# Side-chain choices in a nanobody against a bacterial Smr domain-containing protein

The nanobody covers two neighboring surfaces of its target, a bacterial Smr domain-containing protein. One is an extended, largely hydrophobic stretch at the N-terminus, with backbone groups available for pairing. The other is a helical face rich in charged side chains.

Target sequence: MDPVIIPIDGVLDLHTFAPGELKDLMHDYIDACLEAGIHDLRIIHGKGSGVMRARVRSLLKKDPRVAAVEDAPADAGGWGATLVRLNRT

Starting nanobody: DVQLVESGGGLVQAGGSLRLSCAASGFTFSKSNMYWGRQAPGKGREWVSGINHTRNVAYYASSVKGRFTISRDNAKNTLYLQMNNLKPEDTALYYCATKFRRPDNPYAYITYWGQGTQVTVSS

Modelled complex:
Amino acid sequence: MDPVIIPIDGVLDLHTFAPGELKDLMHDYIDACLEAGIHDLRIIHGKGSGVMRARVRSLLKKDPRVAAVEDAPADAGGWGATLVRLNRT
Amino acid sequence: DVQLVESGGGLVQAGGSLRLSCAASGFTFSKSNMYWGRQAPGKGREWVSGINHTRNVAYYASSVKGRFTISRDNAKNTLYLQMNNLKPEDTALYYCATKFRRPDNPYAYITYWGQGTQVTVSS
């Protein structure tokens, strides 16, 4: 089975991933974004029951590379997405 | 002890191809995510590509996407990077890497790097 290629463009779509996969995936994605000079991210986790949203926001709030975690406005995904600002170092 | 040994570097003309290998030992390769990085002269180390341990997900820096292909052979504990259409800006020391979650803090990671293999692309 061919791998799914994840573009490093600041938008991470998590719809196809289980909650248990998120920690390593988000860690690696944030590293890749910082190396690419991308500091503003949009994490798309979906609306569902809110389990993925809560998991994503908890991981982001504990991550020292993250400066801010914000709700997405309706035109950027609303409840189904989270905006992230990374520390500029 | 974690050991990562890169090979396959060399001198190649622009437009050429090389295949890098990384022999891994001292950890369970099949359960580890693997990465390639590079460092050009006078610059910091740059992430190039990564692949998860299930081979379901691969990542590429925008500068190499479409030209480089990461792969792994869990039976041989070996990571590969196929580099096509090489450009002079790809000249760098290329490193294999892996990351582990720290046992005392699962939100922190330790990265282990190999010694690197030199790739030089002449114009």

Numbering runs sequentially along each chain and follows no antibody scheme. At the start, the binder's CDR2 pairs with the backbone of target Val4 and Ile6, while CDR3 meets the acidic target residues Asp24, Asp28 and Asp31.

All structures and binding effects here are computed predictions, not experimental measurements. Each mutant is made from the best design so far, the incumbent, and compared with it.

## 1. Y59R

Y59R is expected to hurt binding, so the starting design remains the incumbent. In CDR2, Tyr59 rests against target Ile6 and Leu25. A charge may suit this hydrophobic patch poorly, but the mutant cannot be placed reliably on the target, so its contacts are unknown.

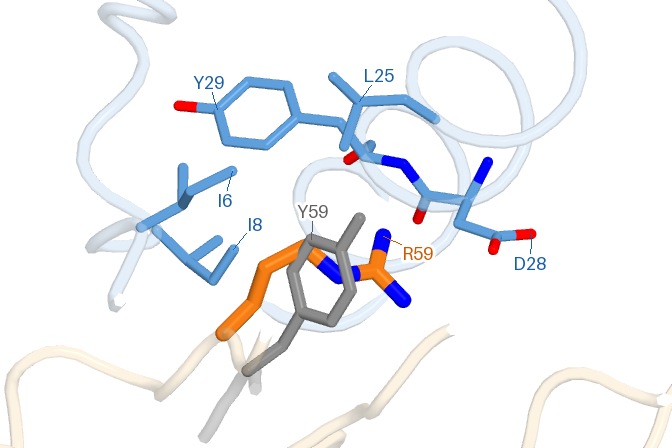
Y59R is shown with the old side chain in gray, the new one in orange, and target Ile6, Ile8, Leu25, Asp28 and Tyr29 in blue. Dashes in these pictures mark polar contacts in a single prediction; some don't hold up in repeat predictions, and the text doesn't count them.

## 2. P106E

P106E brings a predicted gain and is carried forward. Pro106 in CDR3 only grazes target Lys23, whereas glutamate forms a salt bridge with it. That pairing plausibly contributes, as might release from proline's backbone constraint.

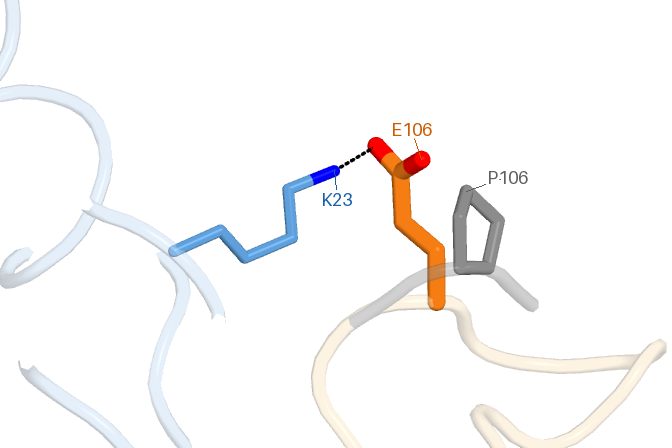
P106E is shown beside target Lys23.

## 3. N56M

N56M leaves predicted affinity about the same and is not kept. Asn56 in CDR2 touches target Pro3 and makes a backbone hydrogen bond with target Val4. Methionine gives up the packing but retains the bond, which requires no particular side chain.

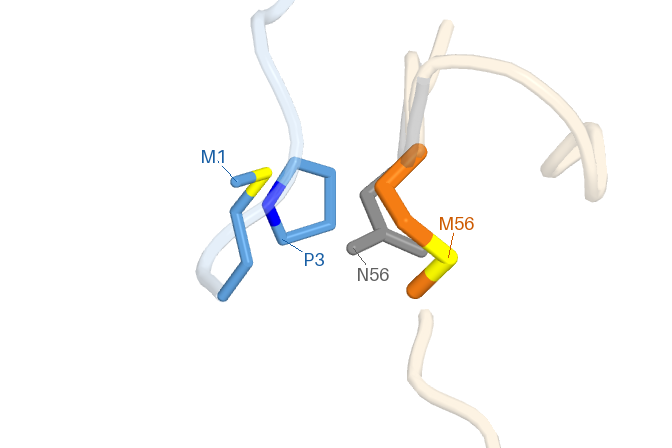
N56M is shown with target Met1 and Pro3.

## 4. A58L

A58L is computed to be neutral, and the incumbent stays. Like alanine, leucine at this CDR2 position touches target Pro3 and pairs with the backbone of Val4 and Ile6. It also reaches target Ile5, while binder Tyr59 loses contact with target Asp28.

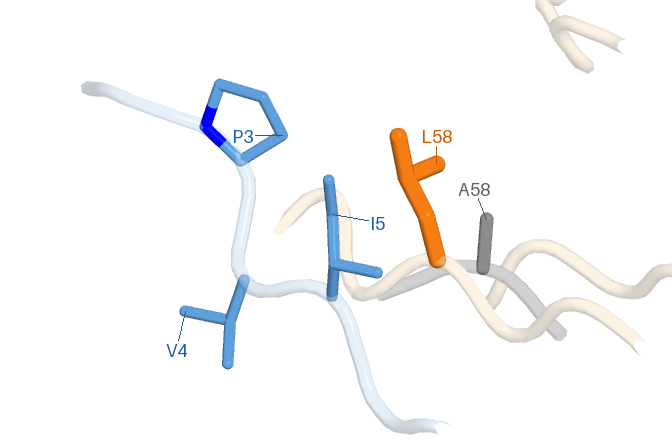
A58L appears alongside target Pro3, Val4 and Ile5.

## 5. T54N

T54N makes little predicted difference and is set aside. Thr54 in CDR2 hydrogen-bonds to target Glu21, which asparagine scarcely contacts. The bond seems to be worth little, perhaps because water can replace it.

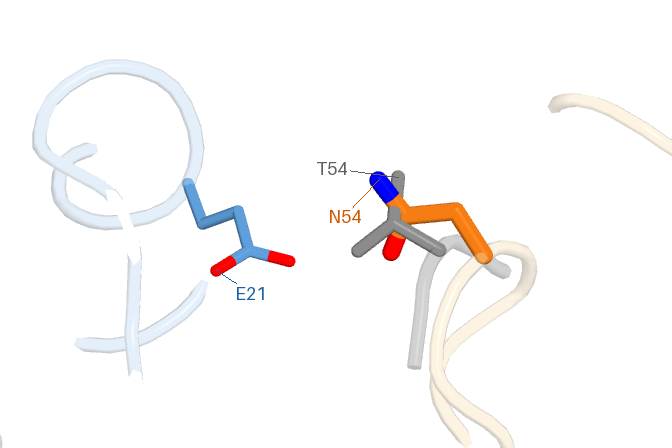
T54N is shown near target Glu21.

## 6. N56I

With N56I, predicted affinity holds steady, so the binder keeps Asn56. Isoleucine preserves both the packing against target Pro3 and the backbone bond to Val4, though binder Tyr59 loses contact with target Asp28. As with methionine, extra hydrophobicity here appears to offer nothing.

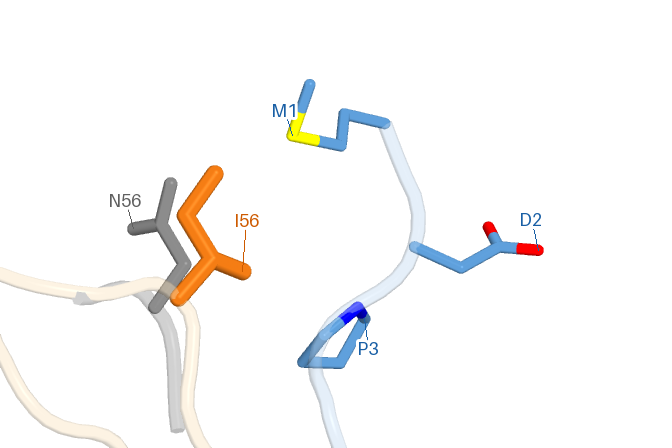
N56I is shown with target Met1, Asp2 and Pro3.

## 7. R55N

R55N gives a predicted loss and is dropped. The binder's Arg55, in CDR2, hydrogen-bonds to the backbone of target Thr16 and lies against Phe17 and Glu21. The shorter asparagine only brushes the latter two, apparently surrendering those interactions with nothing in return.

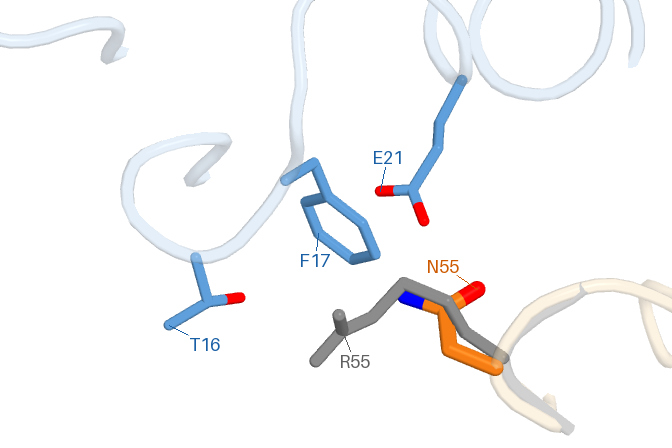
R55N appears with target Thr16, Phe17 and Glu21.

## 8. Y109F

Predicted affinity falls with Y109F, so tyrosine stays. Both rings at this CDR3 position lie against target His27, but phenylalanine lacks the hydroxyl that bonds to target Asp24. That missing bond is the likely cost, although binder Tyr59 also loses contact with target Asp28.

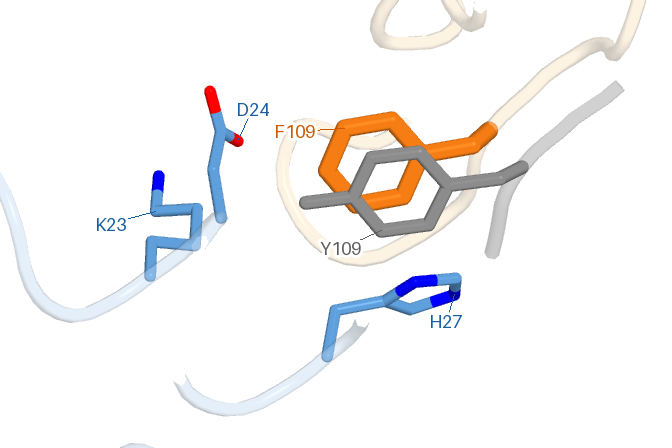
Y109F is shown beside target Lys23, Asp24 and His27.

## 9. R55V/K99S

R55V/K99S produces a large predicted loss and is not kept. In the incumbent, binder Arg55 contacts target Thr16, Phe17 and Glu21, while Lys99 in CDR3 hydrogen-bonds to target His27 and forms salt bridges with Asp28 and Asp31. The mutant has no dependable modelled pose. Removing a positive charge from between two acids could be costly, but the swaps cannot be judged separately.

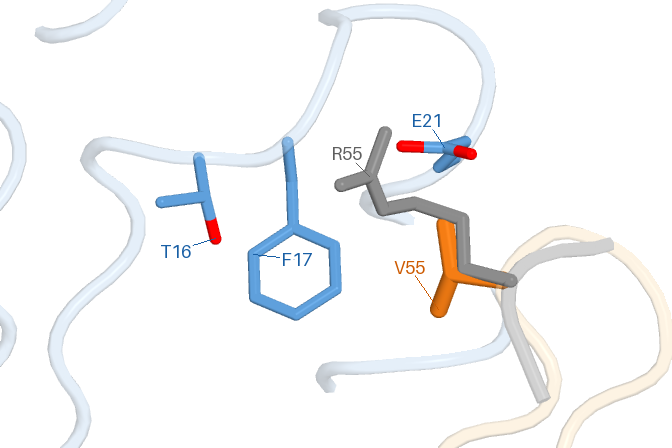
R55V is shown with the mutant laid onto the earlier design's pose, near target Thr16, Phe17 and Glu21.

## 10. R55G

R55G is computed to be favorable and joins P106E in the incumbent. Glycine loses arginine's contacts with target Thr16, Phe17 and Glu21 and only skims Pro3, so contacts do not explain the gain. Glycine may allow a CDR2 backbone shape that is harder for arginine or asparagine to adopt.

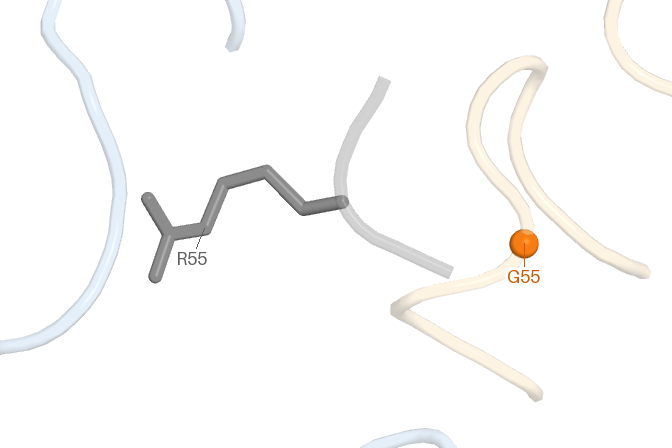
R55G is shown with the old binder laid onto the new pose and no target residue close enough to draw.

## 11. Y59R

In the new incumbent, Y59R makes predicted affinity fall sharply and is rejected. Binder Tyr59 touches target Ile6, Ile8 and Leu25. Arginine loses Ile8 and forms a salt bridge with target Asp28, while binder Lys99 loses its own bridge to that acid.

Binder Tyr60 gains backbone bonds to target Ile6 and Ile8, and binder Lys65 meets target Pro7. These additions apparently cannot make up for the missing ring and the displaced salt bridge.

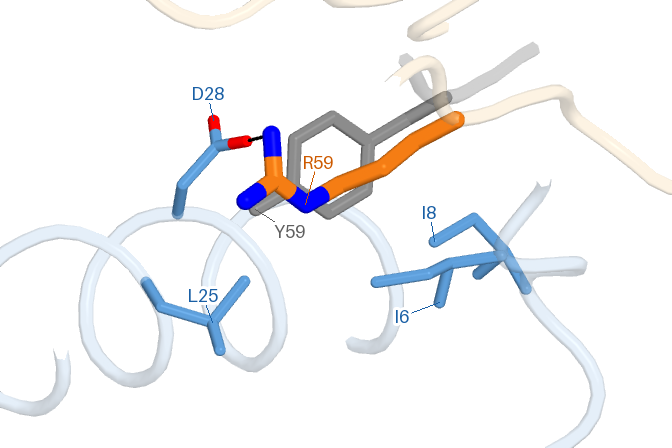
Y59R appears among target Ile6, Ile8, Leu25 and Asp28.

## 12. N33H

N33H is computed to be unfavorable, and Asn33 stays in CDR1. Histidine retains the hydrogen bond to target Asp28 and adds packing against Asp24 and Asp28, but framework Trp47 loses its backbone hydrogen bond to target Glu35. The bulkier ring may shift the fit, though the contacts give no clear cause.

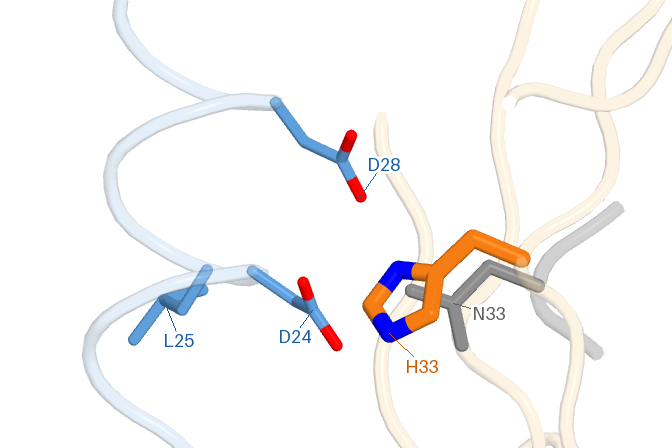
N33H is shown with target Asp24, Leu25 and Asp28.

## 13. A58T

A58T is expected neither to help nor to hurt and is not adopted. Threonine keeps alanine's contacts with target Pro3, Val4 and Ile6 and adds a hydrogen bond to the Val4 backbone. Elsewhere, the backbone bond from binder Trp47 to target Glu35 disappears.

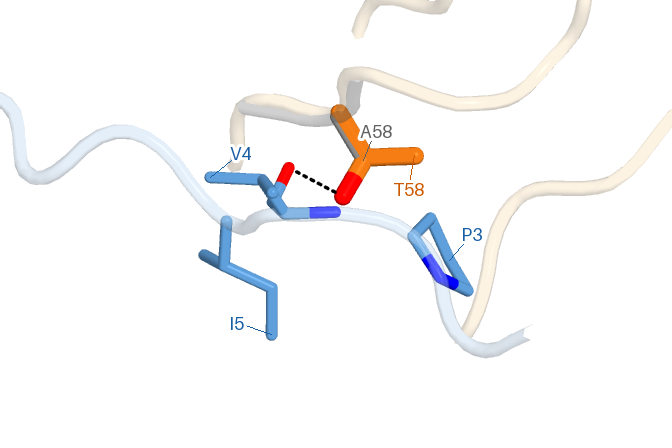
A58T is shown alongside target Pro3, Val4 and Ile5.

## 14. Y59V

Y59V is expected to hurt binding greatly, so the incumbent stands. Valine still touches target Ile6 and Ile8 but falls short of Leu25. Hydrophobicity alone seems insufficient here: the site probably needs the size and flat face of an aromatic ring.

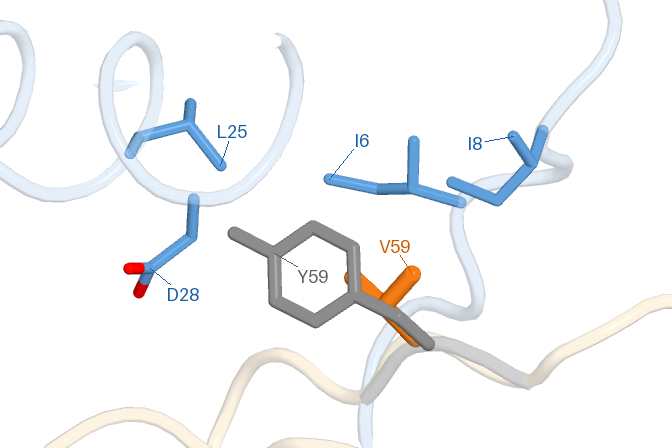
Y59V appears with target Ile6, Ile8, Leu25 and Asp28.

## 15. V57F/E106W

V57F/E106W is computed to be about neutral, and neither swap is kept. In CDR2, Phe57 adds target Val4 and Leu25 to valine's contacts with Ile6 and Phe17. In CDR3, Trp106 replaces the salt bridge to target Lys23 with packing.

Other binder residues adjust. Tyr59 trades contact with target Leu25 for a hydrogen bond to Asp28, binder Tyr107 trades its bond to target Lys62 for contact with Pro64, and binder Tyr109 settles against target Asp24. Gains and losses may cancel.

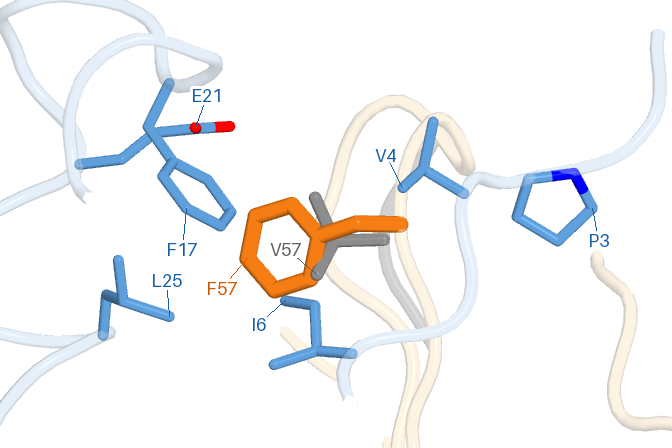
V57F is shown among target Pro3, Val4, Ile6, Phe17, Glu21 and Leu25.

## 16. Y59F

Y59F leaves predicted affinity essentially unchanged, and tyrosine is retained. Phenylalanine keeps the contacts with target Ile6, Ile8 and Leu25 and adds Tyr29. Set beside the arginine and valine mutants, this suggests that the ring matters much more than its hydroxyl.

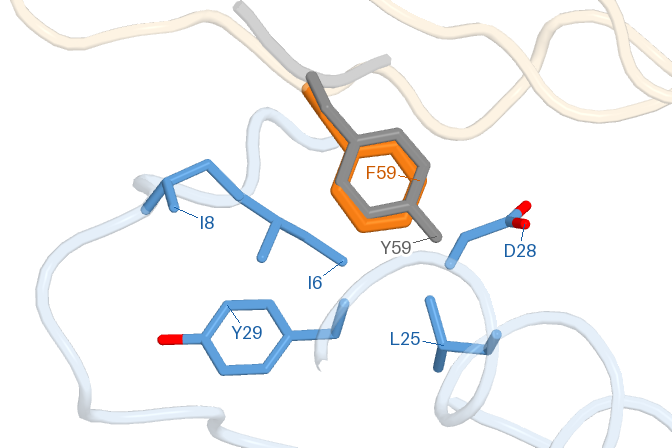
Y59F is shown with target Ile6, Ile8, Leu25, Asp28 and Tyr29.

## 17. A58I/R101T

Predicted affinity rises with A58I/R101T, and both swaps enter the incumbent. Binder Ile58 keeps alanine's contacts and adds packing against target Ile5. In CDR3, Arg101 forms a salt bridge with target Asp24 but presses against the like-charged Lys23, which threonine hardly touches.

Binder Asn33 gains a hydrogen bond to target Asp24, and binder Glu106 exchanges its salt bridge with target Lys23 for a backbone hydrogen bond. Relief of repulsion is a plausible contributor, since A58L also reaches Ile5 without a predicted gain, but neither swap is tested alone.

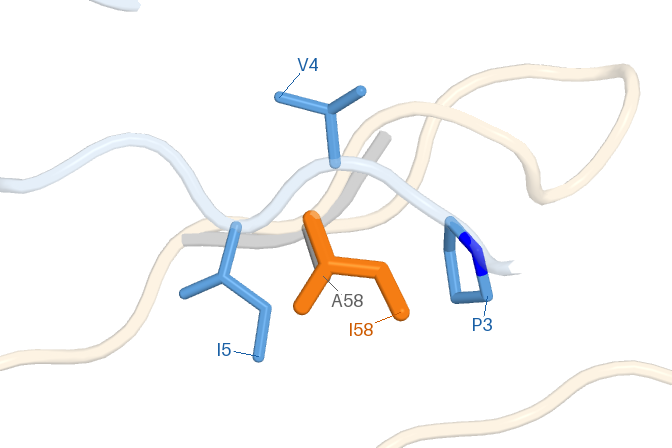
A58I appears beside target Pro3, Val4 and Ile5.

## 18. N56R

N56R is expected to help and is carried forward. Arginine keeps the backbone bond to target Val4, adds packing against Met1 and Phe17, and forms a salt bridge with Glu21, though binder Trp47 loses its backbone bond to target Glu35. Since methionine and isoleucine are neutral in an earlier incumbent, the benefit probably comes from combining reach with positive charge.

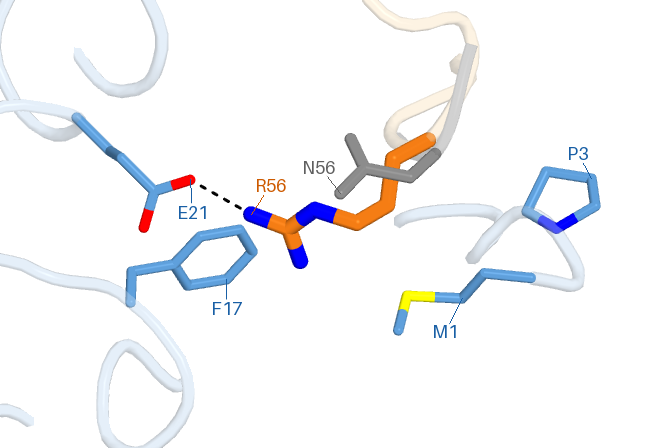
N56R is shown with target Met1, Pro3, Phe17 and Glu21.

## 19. Y59F

In this incumbent, Y59F yields no clear predicted change and is not kept. Both rings touch target Ile6, Leu25, Asp28 and Tyr29. Phenylalanine adds target Ile8, and binder Trp47 regains its backbone bond to target Glu35. The hydroxyl again looks dispensable.

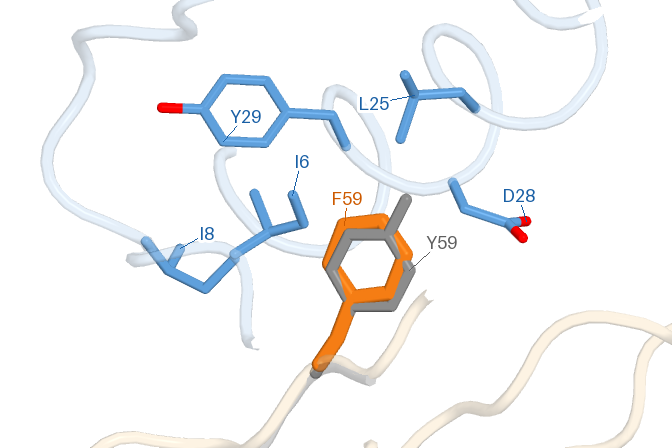
Y59F appears among target Ile6, Ile8, Leu25, Asp28 and Tyr29.

## What the target wants from a binder

The best design of the series carries R55G/N56R/A58I/R101T/P106E. Its predicted binding is far better than that of the start, and its interface is modelled with confidence.

Final nanobody: DVQLVESGGGLVQAGGSLRLSCAASGFTFSKSNMYWGRQAPGKGREWVSGINHTGRVIYYASSVKGRFTISRDNAKNTLYLQMNNLKPEDTALYYCATKFTRPDNEYAYITYWGQGTQVTVSS

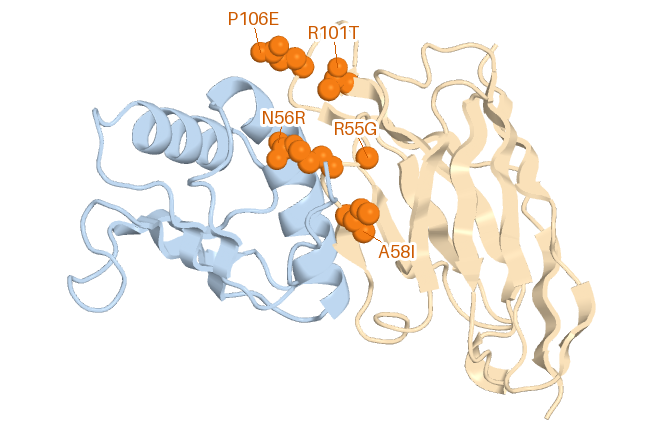
The whole final complex is shown with the target in pale blue, the binder in pale orange, and side chains that differ from the start as orange spheres.

Along the target's N-terminal stretch, the predictions favor backbone pairing through binder positions 56 and 58, with an aromatic ring at 59 against target Ile6 and Leu25. Either tyrosine or phenylalanine serves. Binder position 58 accepts several side chains, 56 does best with an arginine that reaches target Glu21, and 55 does best with glycine.

On the helical face, they favor hydrogen-bond donors and positive charge facing the acids: binder Asn33 and Tyr109 at target Asp24, and probably binder Lys99 at target Asp28 and Asp31. Near target Lys23, they prefer glutamate to proline at binder position 106, and possibly an uncharged residue at 101.

In the binder, the predictions argue against arginine or valine at 59, asparagine at 55, histidine at 33, phenylalanine at 109, and the pair R55V/K99S.